Designing a minibinder against a Brevundimonas DUF6950 protein

The binder covers a mixed surface on its target, a DUF6950 domain-containing protein from Brevundimonas: one face of the helix near the N-terminus, a short nonpolar helix with the loop after it, and a turn joining two strands. The binder has 64 residues and three helices. All structures and effects on binding described here are a model's computed estimates, and none has been measured.

Target sequence: MTPMRKRALAAQACIDRFRGRAYEPGKADCVQLAKHCLHHLGRRVGQGKLPAYSTEIGGLKALKRLGFNSLVEALDGVGLQRIAPAMTLPGDLMALPTEHPLGALAVAVGNGRVIGFLEGEKGAVIMQPHAFVAAWRTL

Starting binder sequence: MSKVEKIYKQFLKNFPESVKNKLEQAKNSTEEEKKEAFKLLVEEQLEQFKLALEGDALKVWFEN

Each mutant is made from the running best, initially the starting design, and compared with it. Every replacement is in the binder.

1. Do glutamate in place of Gln25, glycine in place of Ala26, arginine in place of Glu36 and glutamine in place of Glu54 strengthen the binder's hold? Prediction: No, binding gets weaker. Glu25 and Arg36 keep their target neighbours, but Gln54 lacks the charge that paired Glu54 with target Arg5. That lost salt bridge may contribute, as may glycine's tendency to loosen a helix.

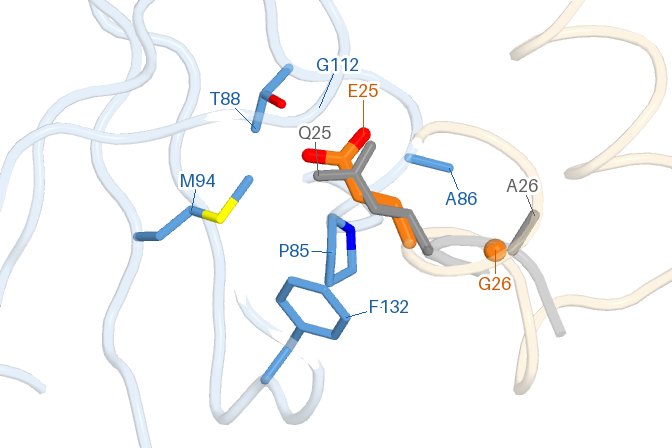
Glutamate in place of Gln25 and glycine in place of Ala26 near target Pro85, Ala86 and Phe132, with old side chains gray, new ones orange and target residues blue. Throughout, dashed lines are the polar contacts of just the one model drawn; the discussion ignores those that don't recur across predictions.

2. Is binding diminished with tyrosine in place of Glu33? Prediction: Yes, diminished. On the binder's second helix, Glu33 lies against target Ala84 and Met87, whereas tyrosine keeps only Met87. The rigid ring may fit this spot less well.

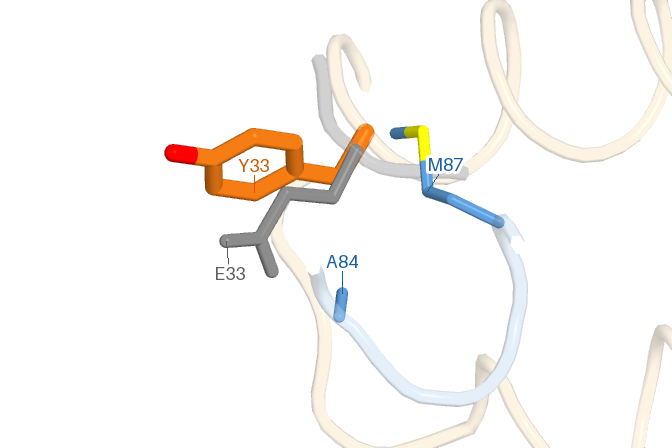
Tyrosine in place of Glu33, beside target Ala84 and Met87.

3. Can a mutant with tyrosine in place of Glu36, lysine in place of Glu44, isoleucine in place of Leu51 and tyrosine in place of Trp61 out-bind the running best? Prediction: No, it falls far short. The mutant cannot be placed reliably, so its contacts are unknown. One suspect is the charge reversal at Glu44, which had rested on target Pro90 and Gly110 and hydrogen-bonded to the backbone of Asn111.

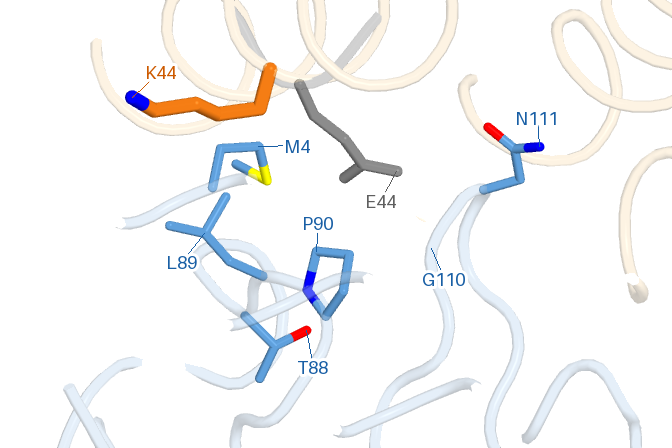
Lysine in place of Glu44, with target Pro90, Gly110 and Asn111.

4. Can I order methionine in place of Leu40 and histidine in place of Glu44 without worrying about losing binding? Prediction: No, binding likely drops. Met40 covers target Met87 and Leu89 as leucine did. His44 stays against target Pro90 and Gly110 but loses the hydrogen bond to Asn111, making it the likelier cause.

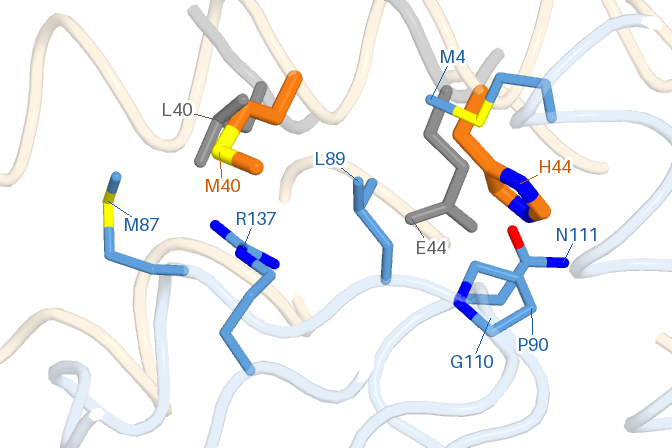
Histidine in place of Glu44 and methionine in place of Leu40, near target Met87, Leu89, Pro90 and Asn111.

5. Do phenylalanine in place of Gln48 and aspartate in place of Glu63 strengthen the binder's hold? Prediction: Yes, binding strengthens. Gln48, on the second helix, only grazed the target, while Phe48 settles against target Ala8, Pro90 and Gly110. The shorter Asp63 gives up a salt bridge to target Arg19 and a backbone hydrogen bond to Arg113 in this model. Covering the nonpolar patch plausibly outweighs those losses. Both replacements enter the running best.

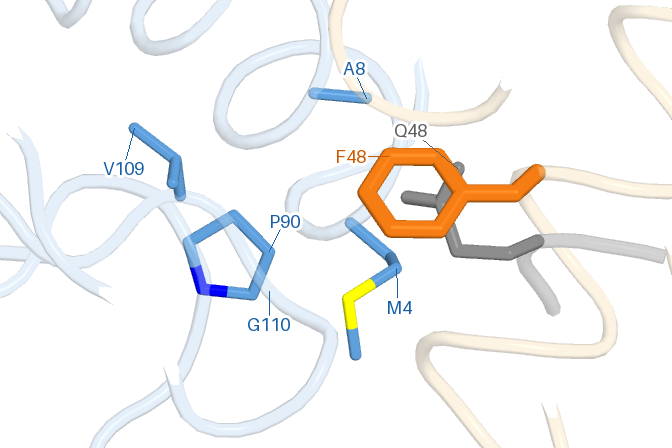
Phenylalanine in place of Gln48, beside target Ala8, Pro90 and Gly110.

6. Is binding diminished with glutamate in place of Gln45? Prediction: Yes, diminished. Gln45 hydrogen-bonds to target Asn111, which glutamate hardly contacts. The side chains are similar in size, so losing the amide's hydrogen-bond donor, or adding a charge, probably explains the drop.

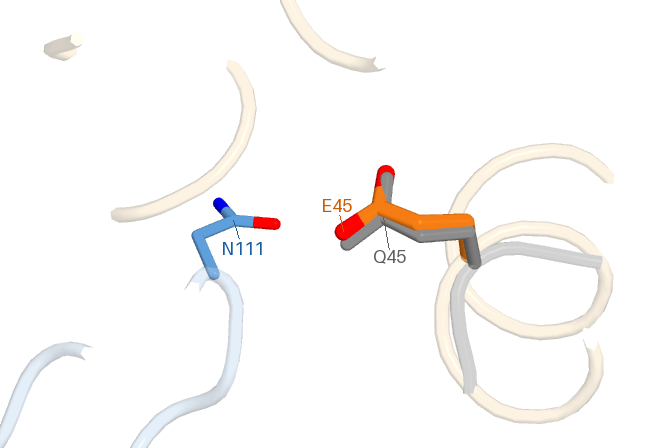
Glutamate in place of Gln45, beside target Asn111.

7. Can the mutant with lysine in place of Glu24 out-bind the running best? Prediction: No, it ties. On the first helix, Glu24 skims target Gln128 and His130, and lysine skims only Gln128. Charge seems to matter little at this fringe, and the running best stays.

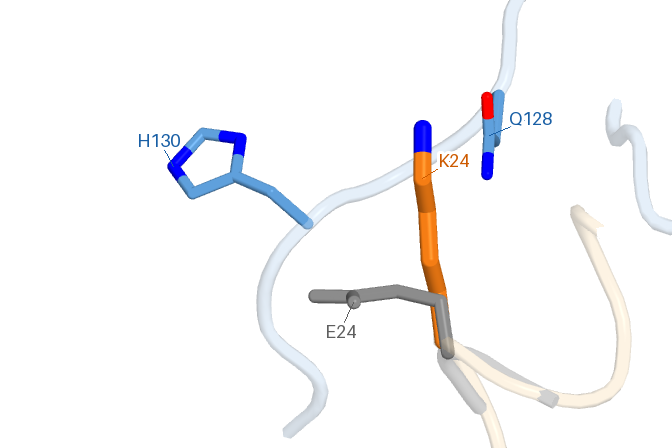
Lysine in place of Glu24, near target Gln128 and His130.

8. Can I order glutamate in place of Asn21 and alanine in place of Leu58 without risking binding? Prediction: No, binding likely drops. Glu21 still lies against target Gly112 and Gln128 but loses asparagine's hydrogen bonds to Gln128 and the Asn111 backbone. The small Ala58 no longer reaches target Gln12. Either loss could be responsible.

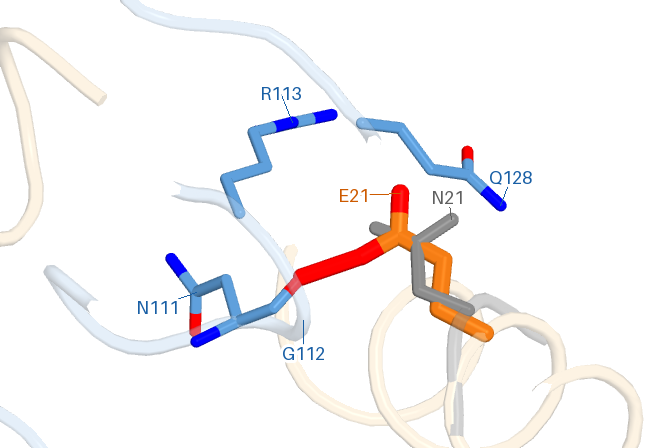
Glutamate in place of Asn21, near target Asn111, Gly112 and Gln128.

9. Does methionine in place of Leu58 strengthen the binder's hold? Prediction: Yes, it strengthens binding. From the loop before the third helix, Met58 keeps leucine's contact with target Gln12 and also reaches Ala8. A longer, unbranched chain may follow the target helix more closely. Met58 is carried forward.

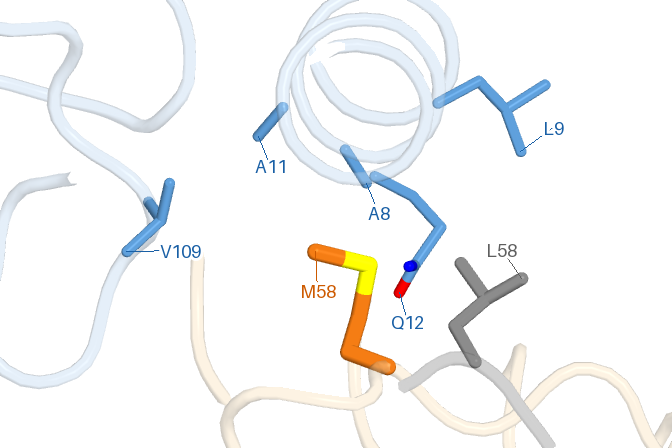
Methionine in place of Leu58, beside target Ala8 and Gln12.

10. Is binding diminished with asparagine in place of Lys50 and glutamine in place of Asn64? Prediction: No, it is undiminished. Position 50 merely brushes target Arg5 either way. The terminal Gln64 gains contact with target Asn111 and Arg113, while binder Met58 slips off target Ala8. With no clear gain, neither replacement is kept.

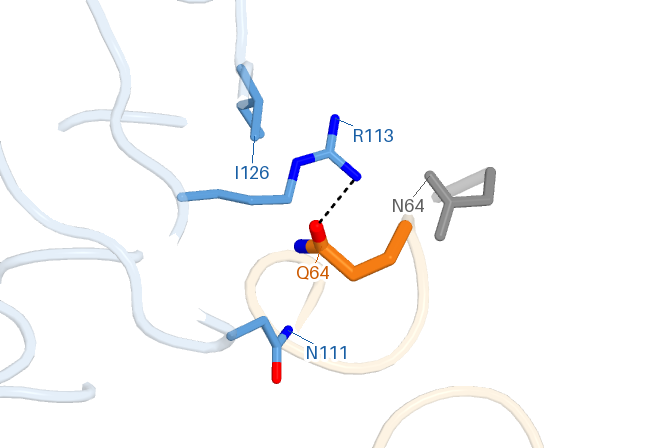
Glutamine in place of Asn64, near target Asn111, Arg113 and Ile126.

11. Can a mutant with aspartate in place of Asn21, tyrosine in place of Gln25, phenylalanine in place of Lys27 and tyrosine in place of Phe48 out-bind the running best? Prediction: No, it falls far short. Both tyrosines preserve the earlier contacts, and Phe27 finds no lasting partner. Asp21 trades hydrogen bonds with target Asn111 and Gln128 for a salt bridge to Arg113, possibly a poor exchange.

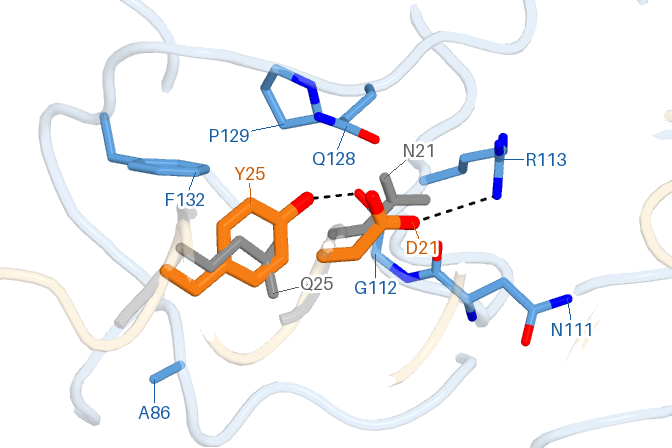
Tyrosine in place of Gln25 and aspartate in place of Asn21, near target Asn111, Arg113, Gln128 and Phe132.

12. Can I order glutamine in place of Val60 without worrying about losing binding? Prediction: Yes, binding should hold steady. On the third helix, Gln60 retains valine's contact with target Val109, adding Ile15 and a backbone hydrogen bond to Asn111. The cost of partly burying a polar group may cancel these gains. Val60 stays.

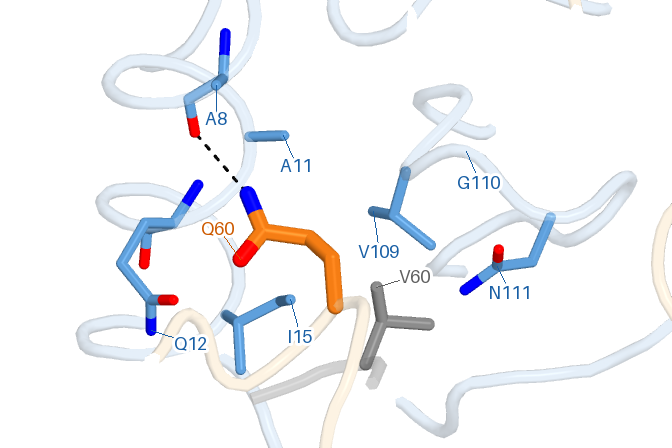
Glutamine in place of Val60, near target Ile15, Val109 and Asn111.

13. Does tyrosine in place of Phe48, by itself, strengthen the binder's hold? Prediction: No, binding stays roughly where it was. The ring still covers target Ala8 and Pro90 and gains a hydrogen bond to the Val109 backbone, but loses Gly110. Phe48 stays. The tie suggests that the large drop in mutant 11 involves its other replacements.

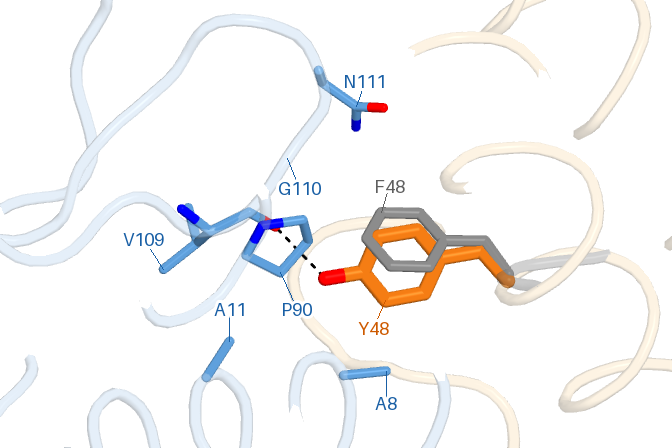
Tyrosine in place of Phe48, beside target Ala8, Pro90 and Val109.

14. Is binding diminished with glutamate in place of Lys9, lysine in place of Gln25, valine in place of Lys59 and aspartate in place of Val60? Prediction: Yes, greatly diminished. Position 9 is off the interface, and Lys25 keeps most of glutamine's contacts. Val59 loses a salt bridge to target Asp16 and a backbone hydrogen bond to Gln12, while Asp60 leaves target Val109 and approaches Asp16. Turning attraction into repulsion there is a plausible cause.

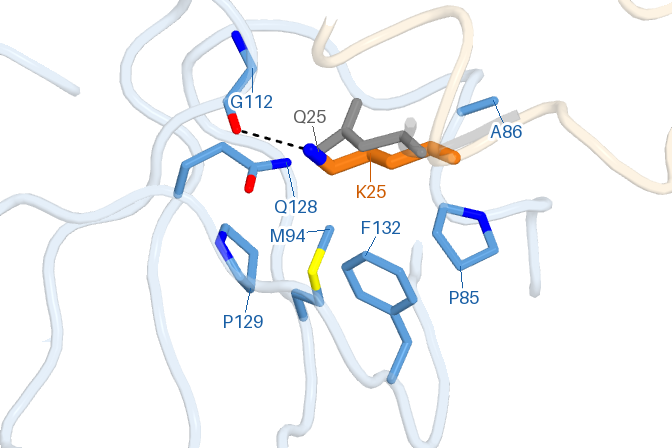
Lysine in place of Gln25, near target Pro85, Ala86, Gly112 and Phe132.

15. Can the mutant with aspartate in place of Glu44 out-bind the running best? Prediction: No, it falls far short. Aspartate still touches target Met4 and Pro90 but loses Gly110 and the hydrogen bond to the Asn111 backbone. It has the same charge and is just one methylene shorter, so reach appears critical.

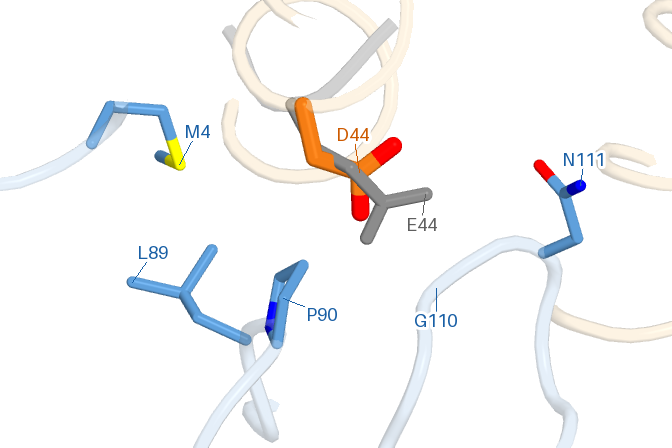
Aspartate in place of Glu44, near target Met4, Pro90, Gly110 and Asn111.

16. Can I order threonine in place of Gln45 and tyrosine in place of Lys59 without risking binding? Prediction: No, binding likely drops. The short Thr45 loses the hydrogen bond to target Asn111, echoing mutant 6. Tyr59 gives up lysine's contacts with target Gln12, Ile15 and Asp16. Both may contribute.

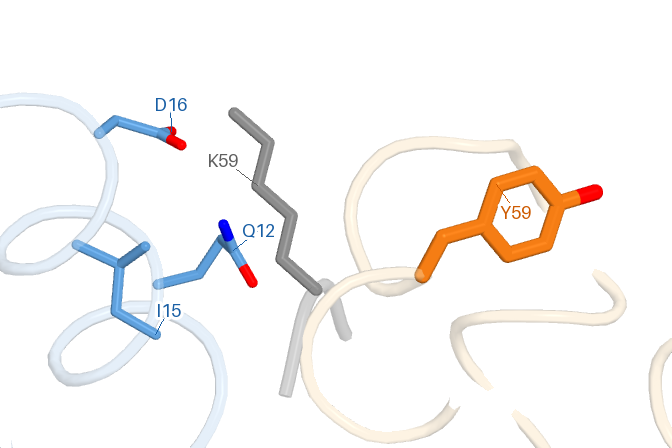
Tyrosine in place of Lys59, with target Gln12, Ile15 and Asp16.

17. Do lysine in place of Glu24, leucine in place of Gln25, glutamine in place of Glu33 and glutamate in place of Phe62 strengthen the binder's hold? Prediction: Yes, binding strengthens. Leu25 loses a hydrogen bond to the target's Gly112 backbone but lays a nonpolar side chain against Ala86, Gly112 and Phe132, which may suit that patch better. Lys24 and Gln33 only graze the target, and position 62 has no lasting contact before or after. The contacts do not single out a cause, and all four replacements are carried forward.

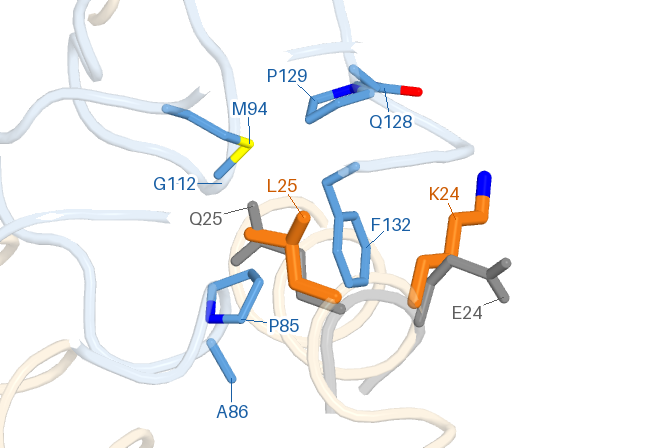
Leucine in place of Gln25 and lysine in place of Glu24, near target Ala86, Gly112, Gln128 and Phe132.

18. Is binding diminished with valine in place of Leu25 and phenylalanine in place of Glu44? Prediction: Yes, greatly diminished. No trustworthy arrangement of the complex emerges. Phenylalanine's side chain cannot supply glutamate's hydrogen bond to target Asn111, and valine may be too short for target Phe132, but both explanations are conjecture.

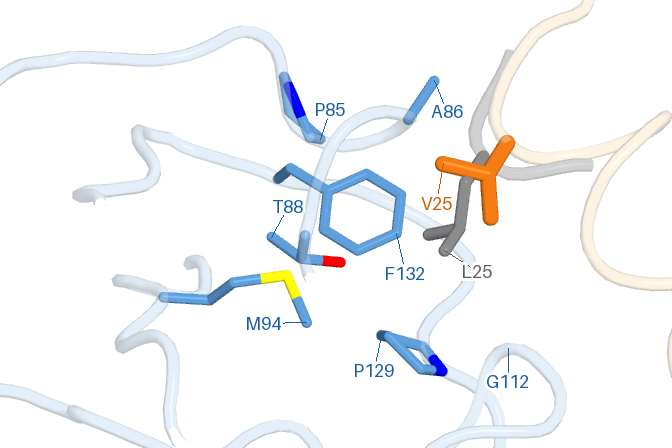
Valine in place of Leu25, with target Ala86, Gly112 and Phe132.

19. Can a mutant with asparagine in place of Ser18 and glycine in place of Glu44 out-bind the running best? Prediction: No, it falls far short. Both positions lose their hydrogen bonds to target Asn111, and glycine also leaves target Pro90 and Gly110. Given mutant 15, removing Glu44 probably accounts for much of the drop.

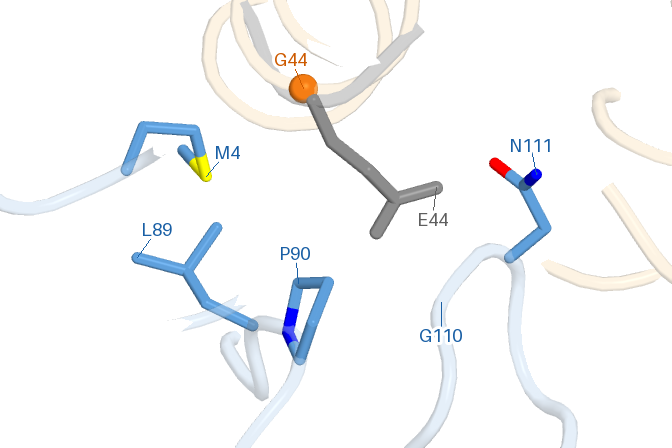
Glycine in place of Glu44, near target Met4, Pro90, Gly110 and Asn111.

The best design overall is mutant 17, which has a confidently modelled interface and is predicted to bind far better than the start. It carries the new residues Lys24, Leu25, Gln33, Phe48, Met58, Glu62 and Asp63.

Final binder sequence: MSKVEKIYKQFLKNFPESVKNKLKLAKNSTEEQKKEAFKLLVEEQLEFFKLALEGDAMKVWEDN

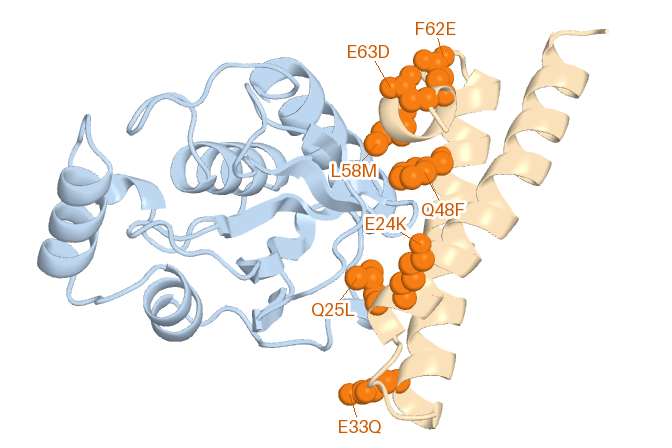
The whole final complex, with the target pale blue, the binder pale orange and side chains that differ from the start as orange spheres.

The predictions favor a binder that surrounds target Asn111 with hydrogen bonds, supplied by binder Ser18, Asn21, Glu44 and Gln45. The clearest evidence is for glutamate's full reach at position 44 and a neutral amide at 45. Ser18 and Asn21 also look worth keeping, though they are changed only alongside other residues.

Around this polar centre, the predictions favor nonpolar packing: phenylalanine or tyrosine at binder position 48 over target Ala8 and Pro90, methionine at 58 along the target's first helix, and, less certainly, leucine at 25 against target Ala86 and Phe132. They also lean toward keeping binder Glu54 by target Arg5 and binder Lys59 by target Gln12 and Asp16, while positions 24, 50 and 64 tolerate the replacements tried. They disfavor tyrosine at 33, an acid at 45, probably acids at 21 and 60, and above all the loss of Glu44, even to aspartate.